The target is the bacterial 23S rRNA (guanosine(2251)-2'-O)-methyltransferase RlmB.

Target sequence: MNLTIRNPHSVLAALERRAQDVIQISLPRGGAQRAGEAWEEVVRVARSKGITVSEGGAKKAGPAGPPSKHGVDAGREGAAEALVRERQGVPVEELFAQGRERKNGRGLWLALDSLQDPHNVGAIFRTAAFFGVEGILLTQERSAPLSSTVYDVASGGVEYVPFTLQTNLQRGFEVAKEAGLWLLGTSEHANDDISSVAHDRPWLLVLGNEEKGMRRLTEEACDVLCRVSPQGKVTSLNVSVAAGVLISALSRP

Starting minibinder sequence: MTPEEQHEQLEAMARRLLARLKRDPNGPQAADFKAEIRRLQGQMVALGPQYTERAREIEREMEQ

Predicted complex (target, then binder):
């Protein structure tokens, strides 16, 4: 499937990793300079790789939709964007067998159980790329697809972080355990705070649904449960914010 | 959670780790599994003296 990507950092990552999948770049009237410095870099790299770059005249879909607050007019310039083939994931065996060489027996992978908001998924990919997470196991069941929104929010994270899409997580958990990973889940009822979790082994951190948390079978697969202990009156976090806290804690030397 | 519910959670985790240990008792992770099981036993005992015997059952199974 082809995706329209509007974050130039995501497009640049795709150009670096899989340029053959970047089909074309479309610029607004006024070229890359009007679109900003990041798009100037995208255009430079795209042209060096022989990728089509068009300017100032991309045919627009008619403006027959509902009026916007700016009025509806077919004469507006388009925004800079790229048409990119979606990235294919890796087999689950490769995700855990080919992970980064574990230094001192450490490593961090993520499993996303039924995340349905593409903004949360994208933020988690971005955070994972920021901290050097080894890979992400996702379920296709009851989950958002890796849409253009995920790519745009991830700011290149979907290109840099290996991932696998599975029909259910249980097979992925078995493969991870066979590869030597420990499964870490979160529960508000866990005895242990994230600060007490050992840093001397490879973890698969399991993140649950935005509203329901982890499914019971998912929780039962975890070797260790932890919590992010609230210190104030609000006792829950958005899942992508919680992921950032947990990944940061587990990434410390 | 009640102490009994906390103990049930801790015991379930320890038993899952024990199962992993028994599948590869001389493997490179065996010492780490044992250490975590013992850590969970300590937490079970800390919930109250009525839980000490159930924690010791897990220890005995680990030594088999």
């Amino acid at each position: 499937m082809n995706l329209t990507i509007r974050n130039p950092h995501s497009v640049l990552a795709a150009l670096e990793r899989r340029a053959q999948d970047v089909i074309q770049i479309s610029l607004p009237r006024g070229g890359a300079q009007r679109a900003g410095e990041a798009w100037e870099e995208v255009v430079r790299v795209a042209r060096s790789k022989g990728i089509t770059v068009s300017e100032g005249g991309a045919k627009k879909a008619g403006p027959a939709g509902p009026p916007s607050k700016h009025g509806v007019d077919a004469g507006r310039e388009g925004a800079a964007e790229a048409l990119v083939r979606e990235r294919q994931g890796v087999p689950v065996e490769e995700l855990f067998a080919q992970g980064r060489e574990r230094k001192n027996g450490r490593g961090l992978w993520l499993a996303l159980d039924s995340l349905q908001d593409p903004h949360n998924v994208g933020a988690i990919f971005r955070t994972a790329a920021f901290f050097g997470v080894e890979g992400i196991l996702l379920t296709q069941e009851r989950s958002a697809p890796l849409s253009s929104t995920v790519y745009d929010v991830a700011s290149g994270g979907v290109e840099y972080v290996p991932f696998t899409l599975q029909t259910n997580l249980q097979r992925g958990f078995e493969v991870a355990k066979e590869a030597g990973l420990w499964l870490l889940g979160t529960s508000e009822h866990a005895n242990d705070d994230i600060s007490s979790v050992a840093h001397d082994r490879p973890w698969l951190l399991v993140l649950g649904n935005e509203e329901k948390g982890m499914r019971r079978l998912t929780e039962e697969a975890c070797d260790v449960l932890c919590r992010v202990s609230p210190q104030g009156k609000v006792t829950s976090l958005n899942v992508s914010v919680a992921a950032g806290v947990l990944i940061s804690a587990l990434s410390r030397p | 959670m009640t102490p009994e519910e906390q103990h049930e959670q801790l015991e379930a985790m320890a038993r899952r780790l024990l199962a992993r240990l028994k599948r590869d008792p001389n493997g490179p992770q065996a010492a780490d599994f044992k250490a975590e099981i013992r850590r969970l036993q300590g937490q079970m005992v800390a919930l109250g003296p009525q839980y000490t015997e159930r924690a010791r059952e897990i220890e005995r199974e680990m030594e088999q």

All structures and effects on binding are computed predictions, not measurements.

The first design combines M13R and L17V in helix 1 with R39M in helix 2. Against the parent (the best design so far, here the starting sequence), it likely loses heavily on binding. Met13 had rested against target Val224 and Leu225, Leu17 against target Trp182 and Asp223, and Arg39 had formed a salt bridge with target Asp192. The variant cannot be placed reliably, but a charge on a hydrophobic patch, a shorter side chain and a missing ion pair could each hurt.

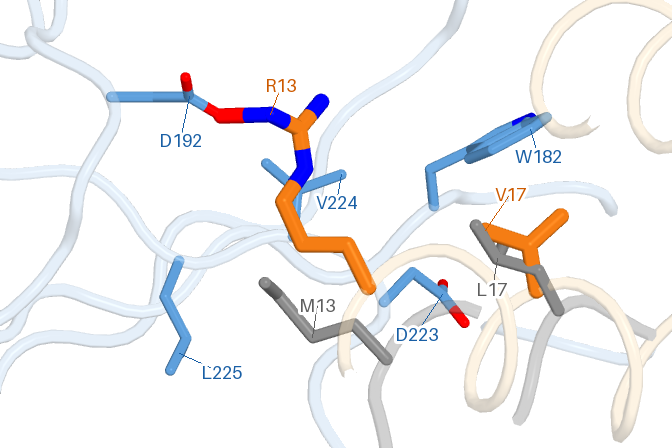
M13R and L17V near target Trp182, Val224 and Leu225, with old side chains gray, new ones orange and target residues blue. Dashes in these pictures mark polar contacts in a single prediction; the text goes by what most predictions agree on, which may be fewer bonds.

After L10Y and F33L, predicted binding remains comparable, and the parent stays. Leu10 only grazed target Asn191, whereas Tyr10 lies against it and hydrogen-bonds to target Asp192. Binder Gln6 gains a bond to Asn191, but binder Gln43 loses its bond to Asp192. Leu33 meets target Trp182 as Phe33 did.

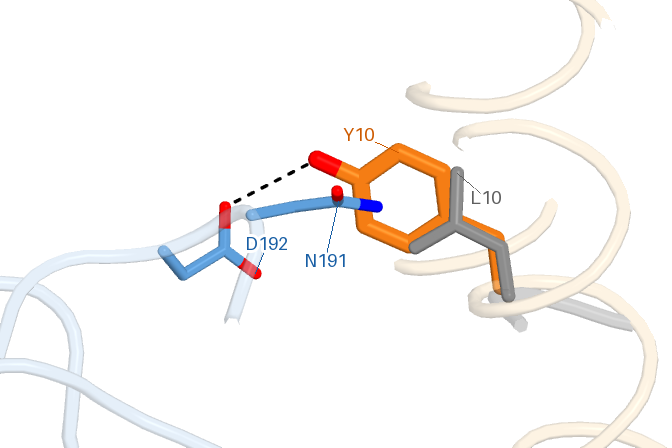
L10Y beside target Asn191 and Asp192.

With L10K, R16L and L17F, the modelled interaction is severely undermined. Arg16 had hydrogen-bonded to the target backbone at Glu220 and Cys222, which a leucine side chain cannot do. The binder adopts another pose, with Leu16 near target Val197 and Val224, Phe17 against target Trp182 and Arg201, and Lys10 lacking a stable partner.

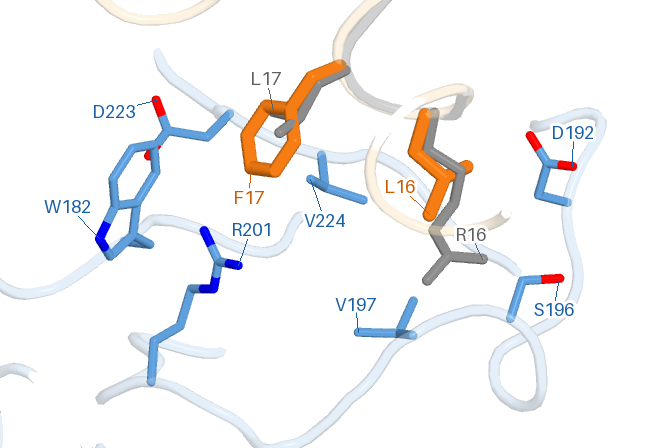
R16L and L17F near target Trp182, Val197, Arg201 and Val224, with the old binder superposed on the new pose.

The predicted affinity of the L10N, R16L, D32Q design comes out far behind the parent's. No dependable pose emerges. The backbone-binding Arg16 is again missing, and neutral Gln32 cannot reproduce the salt bridge from Asp32 to target Arg201, so either loss may contribute.

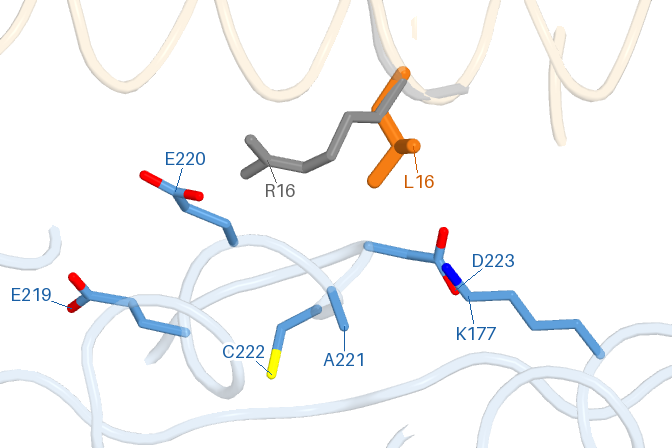
R16L near target Glu220 and Cys222, superposed on the parent's pose.

With R20K, E36P and Q43S installed, the design is expected to be a far inferior binder, and its placement is uncertain. Arg20 had bonded to the target backbone at Lys177 and Leu181 while pairing with target Asp223. Lysine keeps the charge but has fewer hydrogen-bond donors. Proline may distort helix 2 where Glu36 met target Trp182 and Val224, and Ser43 is probably too short to reach target Asp192.

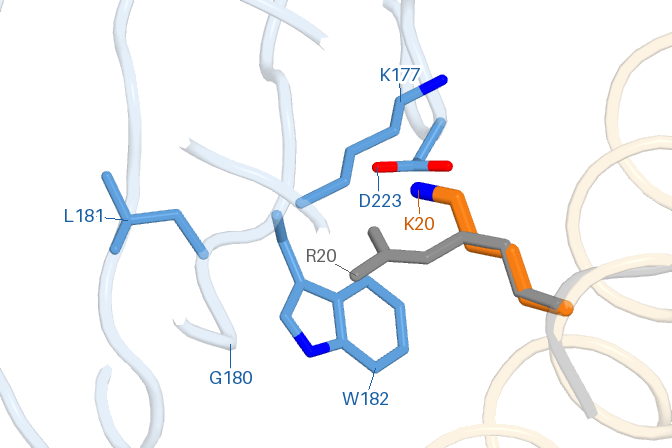
R20K near target Lys177, Leu181 and Asp223, superposed on the parent's pose.

If we introduce M13H and Q29H, we see much looser predicted binding, with no clear docking arrangement. Histidine is more polar and rigid than Met13 and may fit poorly against target Val224 and Leu225. In helix 2, Gln29 had supplied a hydrogen bond to the backbone of target Gly180, which the ring may not reproduce.

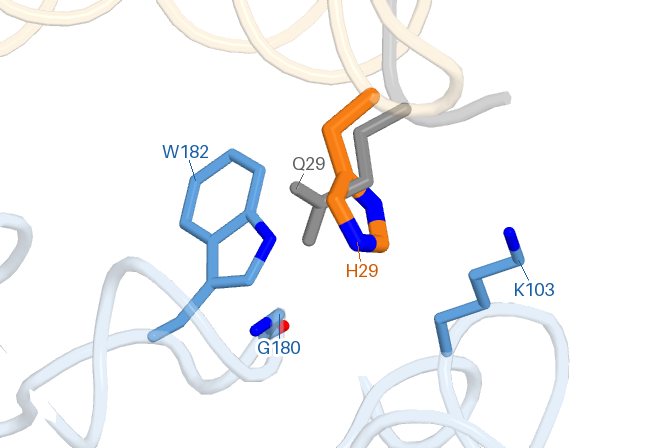
Q29H near target Lys103, Gly180 and Trp182.

Against the parent, the Q9E, L10Y design likely wins on binding, and it becomes the new parent. Gln9 touched only target Leu225. Glu9 also reaches target Ala190 and hydrogen-bonds to both the backbone and side chain of target Asn191. Tyr10 again bonds to target Asp192 and binder Gln6 to Asn191, while binder Met1 and Gln43 lose contacts. Since L10Y only tied when paired with F33L, Glu9 plausibly matters, alone or together with Tyr10.

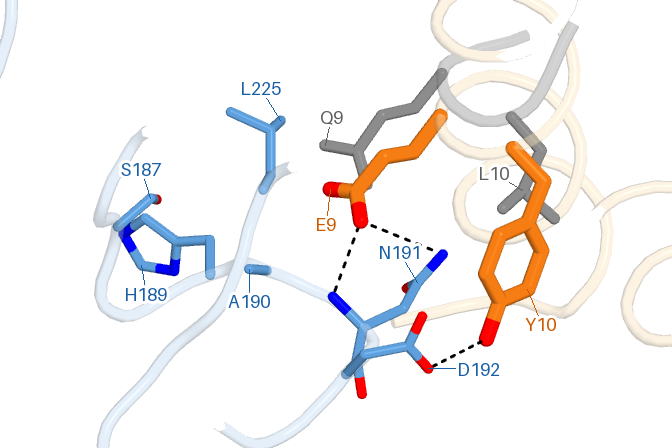
Q9E and L10Y beside target Ala190, Asn191, Asp192 and Leu225.

After R20M and F33M, computed binding deteriorates sharply, and the pose is unresolved. Met20 can offer neither arginine's hydrogen bonds to the target backbone nor its charge to target Asp223. That is a likely cause, although the replacement of Phe33 against target Trp182 may contribute.

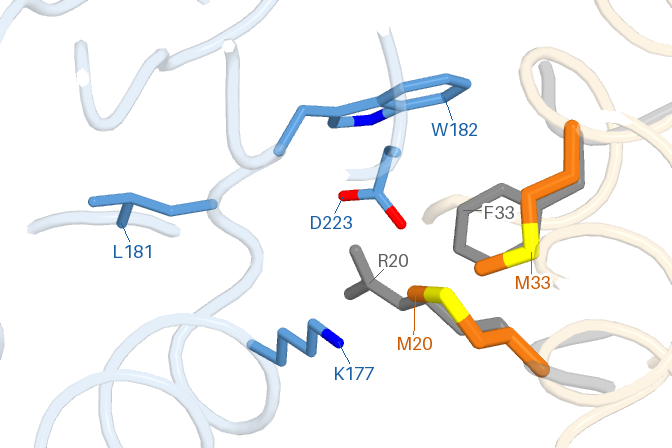
R20M and F33M near target Lys177, Trp182 and Asp223, superposed on the parent's pose.

With Y10Q, M13Y and E36M, the predicted interaction is badly undermined, leaving no trustworthy pose. Tyr13 may be too bulky for the space against target Val224 and Leu225. The design also gives up the ring of Tyr10 along target Asn191 and Asp192, and the carboxylate of Glu36 beside target Trp182.

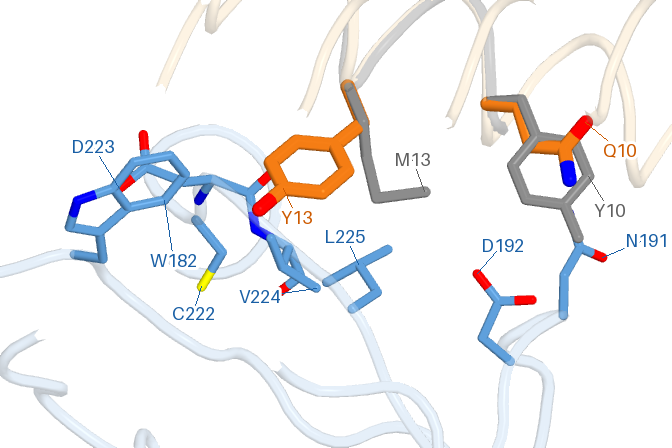
M13Y and Y10Q near target Asn191, Asp192, Val224 and Leu225, superposed on the parent's pose.

The computed affinity of the E9Q, Y10L, T52H design comes out behind the parent's. Positions 9 and 10 revert to their starting residues, and the hydrogen bonds from binder positions 6, 9 and 10 to target Asn191 and Asp192 disappear. Restored contacts from binder Met1 and Gln43 apparently do not compensate. Position 52, in helix 3, has no lasting target contact as either residue, so the reversions probably explain the loss.

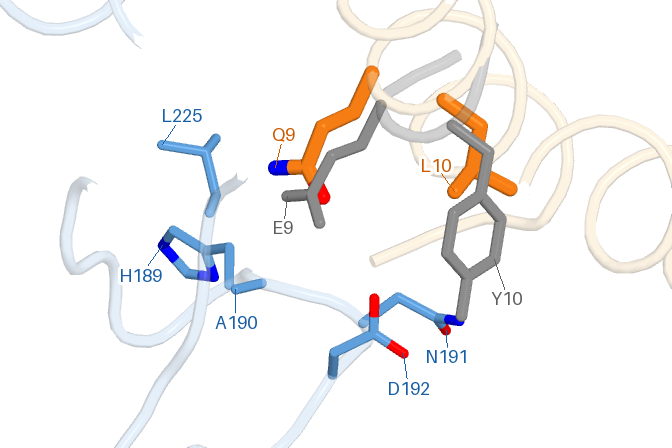
E9Q and Y10L beside target Asn191, Asp192 and Leu225.

With M1R, M13L and E61R installed, the design is predicted to be a superior binder, and all three substitutions are carried forward. Met1 only brushed target His189 and Asn191, whereas Arg1 hydrogen-bonds to the His189 backbone and to Asn191. Leu13 preserves the hydrophobic contact with target Val224 and Leu225, and binder Arg16 adds a bond to the backbone of target Glu219. Arg61, in helix 3, makes no consistent contact. Arg1 offers the most visible explanation, but its effect is not isolated.

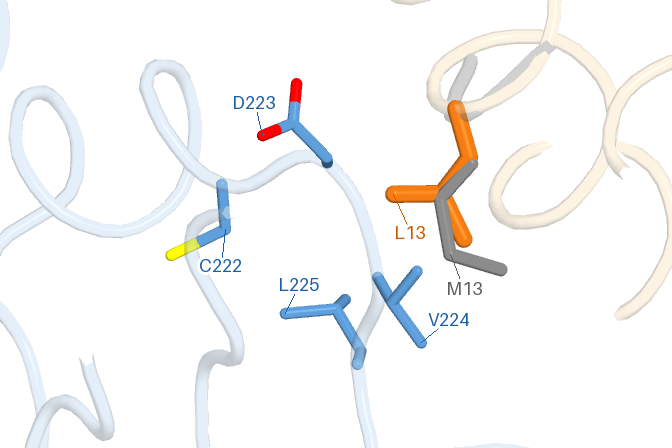
M13L beside target Val224 and Leu225.

If we introduce Q29M, F33L and Q43K, predicted binding holds steady, and the parent is kept. Met29 trades the hydrogen bond to target Gly180 for contact with target Trp182, which Leu33 also touches. Lys43 only skims target Asp192, forming no salt bridge. Binder Leu17 loses its contact with Trp182, and binder Asp32 sits less closely against target Arg201, at no evident net cost.

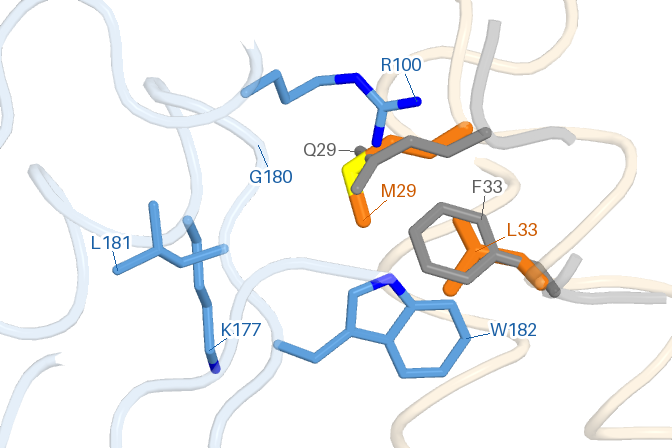
Q29M and F33L near target Gly180 and Trp182.

Against the parent, the Y10F, D32N, E36M design likely loses by a wide margin on binding, and it cannot be positioned with confidence. Shapes change little, but polar chemistry is removed. Phe10 lacks the hydroxyl for bonding to target Asp192, Asn32 lacks the charge for target Arg201, and Met36 replaces an acid beside target Trp182.

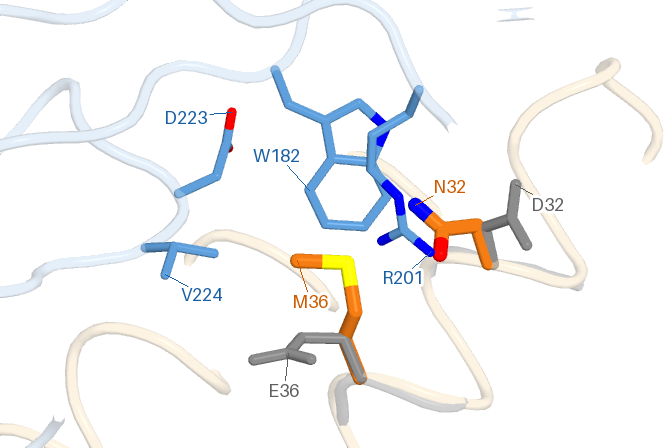
D32N and E36M near target Trp182 and Arg201, superposed on the parent's pose.

After Q29M and F33L alone, modelled binding remains comparable, and neither is adopted. Met29 again lies against target Gly180 and Trp182, and Leu33 against Trp182, while binder Arg16 loses its bond to target Cys222. This face of the tryptophan seems to accept aliphatic partners as readily as an aromatic one.

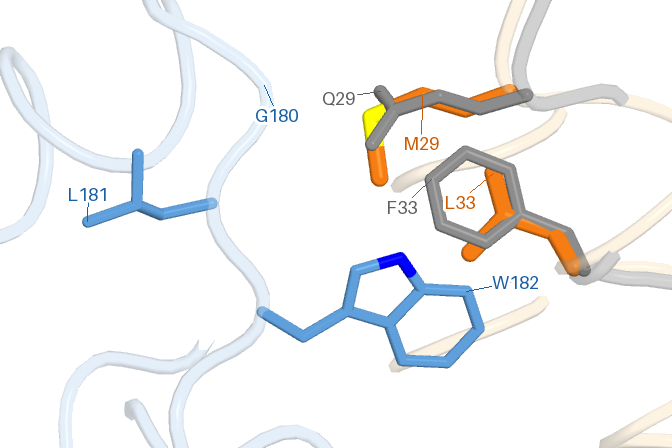
Q29M and F33L beside target Gly180, Leu181 and Trp182.

With R20V and R39Y, the computed interaction is greatly undermined, and no reliable pose is found. Both arginines had formed salt bridges, Arg20 with target Asp223 and Arg39 with target Asp192. Neutral replacements cannot do so, and valine also forfeits the bonds to the target backbone, which together probably accounts for the drop.

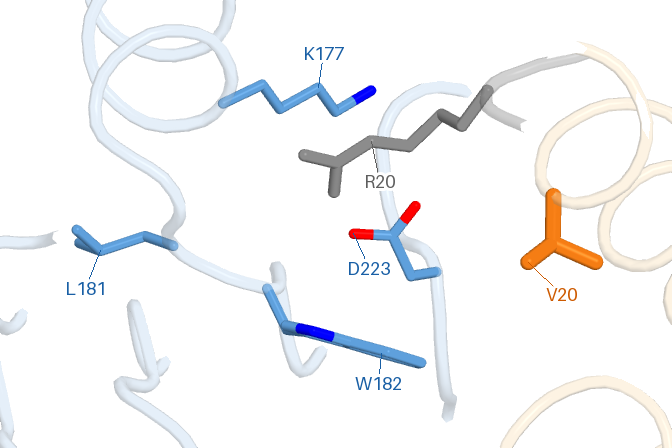
R20V near target Lys177, Leu181 and Asp223, superposed on the parent's pose.

The predicted affinity of the H7A, Q29M, Q43K design comes out even with that of the parent, which stays. Position 7 has no persistent target contact as histidine or alanine. Met29 again exchanges a hydrogen bond for contact with target Trp182, and Lys43 scarcely reaches target Asp192.

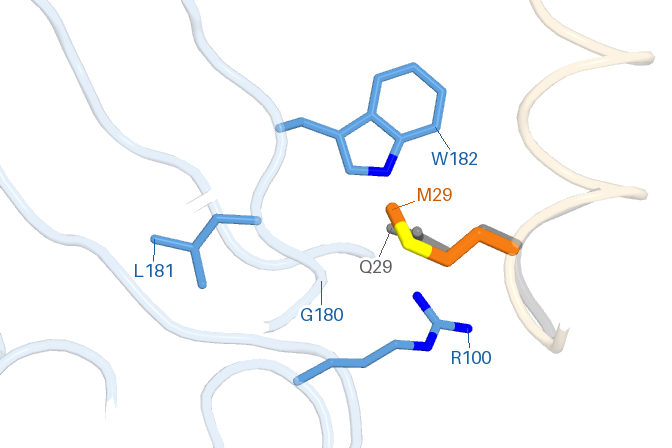
Q29M near target Gly180 and Trp182.

With E9N, Y10L and L13Q installed, the design is expected to be a far inferior binder. Asn9 loses Glu9's hold on target Asn191, Leu10 cannot bond to target Asp192, and polar Gln13 makes only glancing contact with target Val224 and Leu225. Binder Gln6 and Arg16 also lose bonds, to target Asn191 and Glu219 respectively. Although binder Gln43 regains its bond to Asp192, helix 1 appears to lose much of its grip.

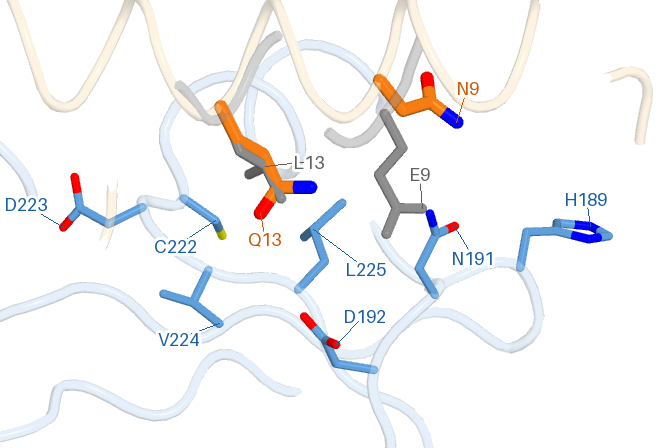
L13Q and E9N near target Asn191, Val224 and Leu225.

The best design overall carries M1R, Q9E, L10Y, M13L and E61R. It is predicted to bind far better than the starting sequence, with a confidently modelled interface.

Final sequence: RTPEEQHEEYEALARRLLARLKRDPNGPQAADFKAEIRRLQGQMVALGPQYTERAREIERRMEQ

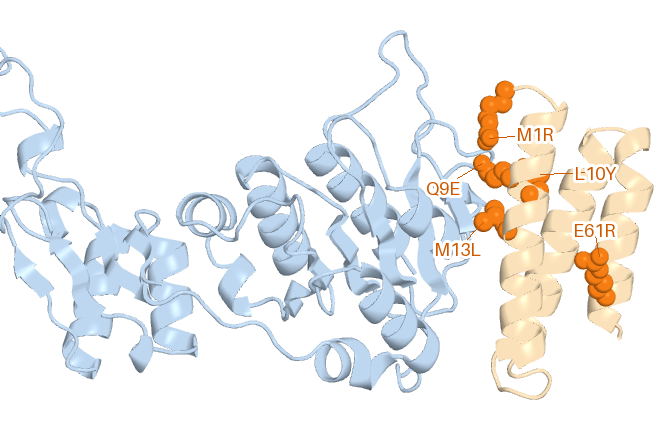
The final complex, with the target pale blue, the binder pale orange and side chains that differ from the start as orange spheres.

The predictions favor a hydrophobic center surrounded by specific polar contacts. In the center, binder position 13 suits leucine or methionine against target Val224 and Leu225, while binder Leu17 and Phe33 cover target Trp182. The target loop from His189 to Asp192 favors hydrogen-bonding partners, supplied by binder Glu9 with Tyr10, and probably Arg1. Binder Arg16 and Arg20 hold exposed target backbone, and binder Arg20, Asp32 and Arg39 pair with target Asp223, Arg201 and Asp192, respectively.

The predictions disfavor designs with a charged, polar or aromatic residue at binder position 13, and those replacing Leu17, Arg16, Arg20, Asp32, Glu36 or Arg39. Those substitutions always came with others, so their individual costs are inferred. Binder Ala7, Met29, Leu33 and Lys43 are tolerated in the combinations tried, but bring no predicted gain.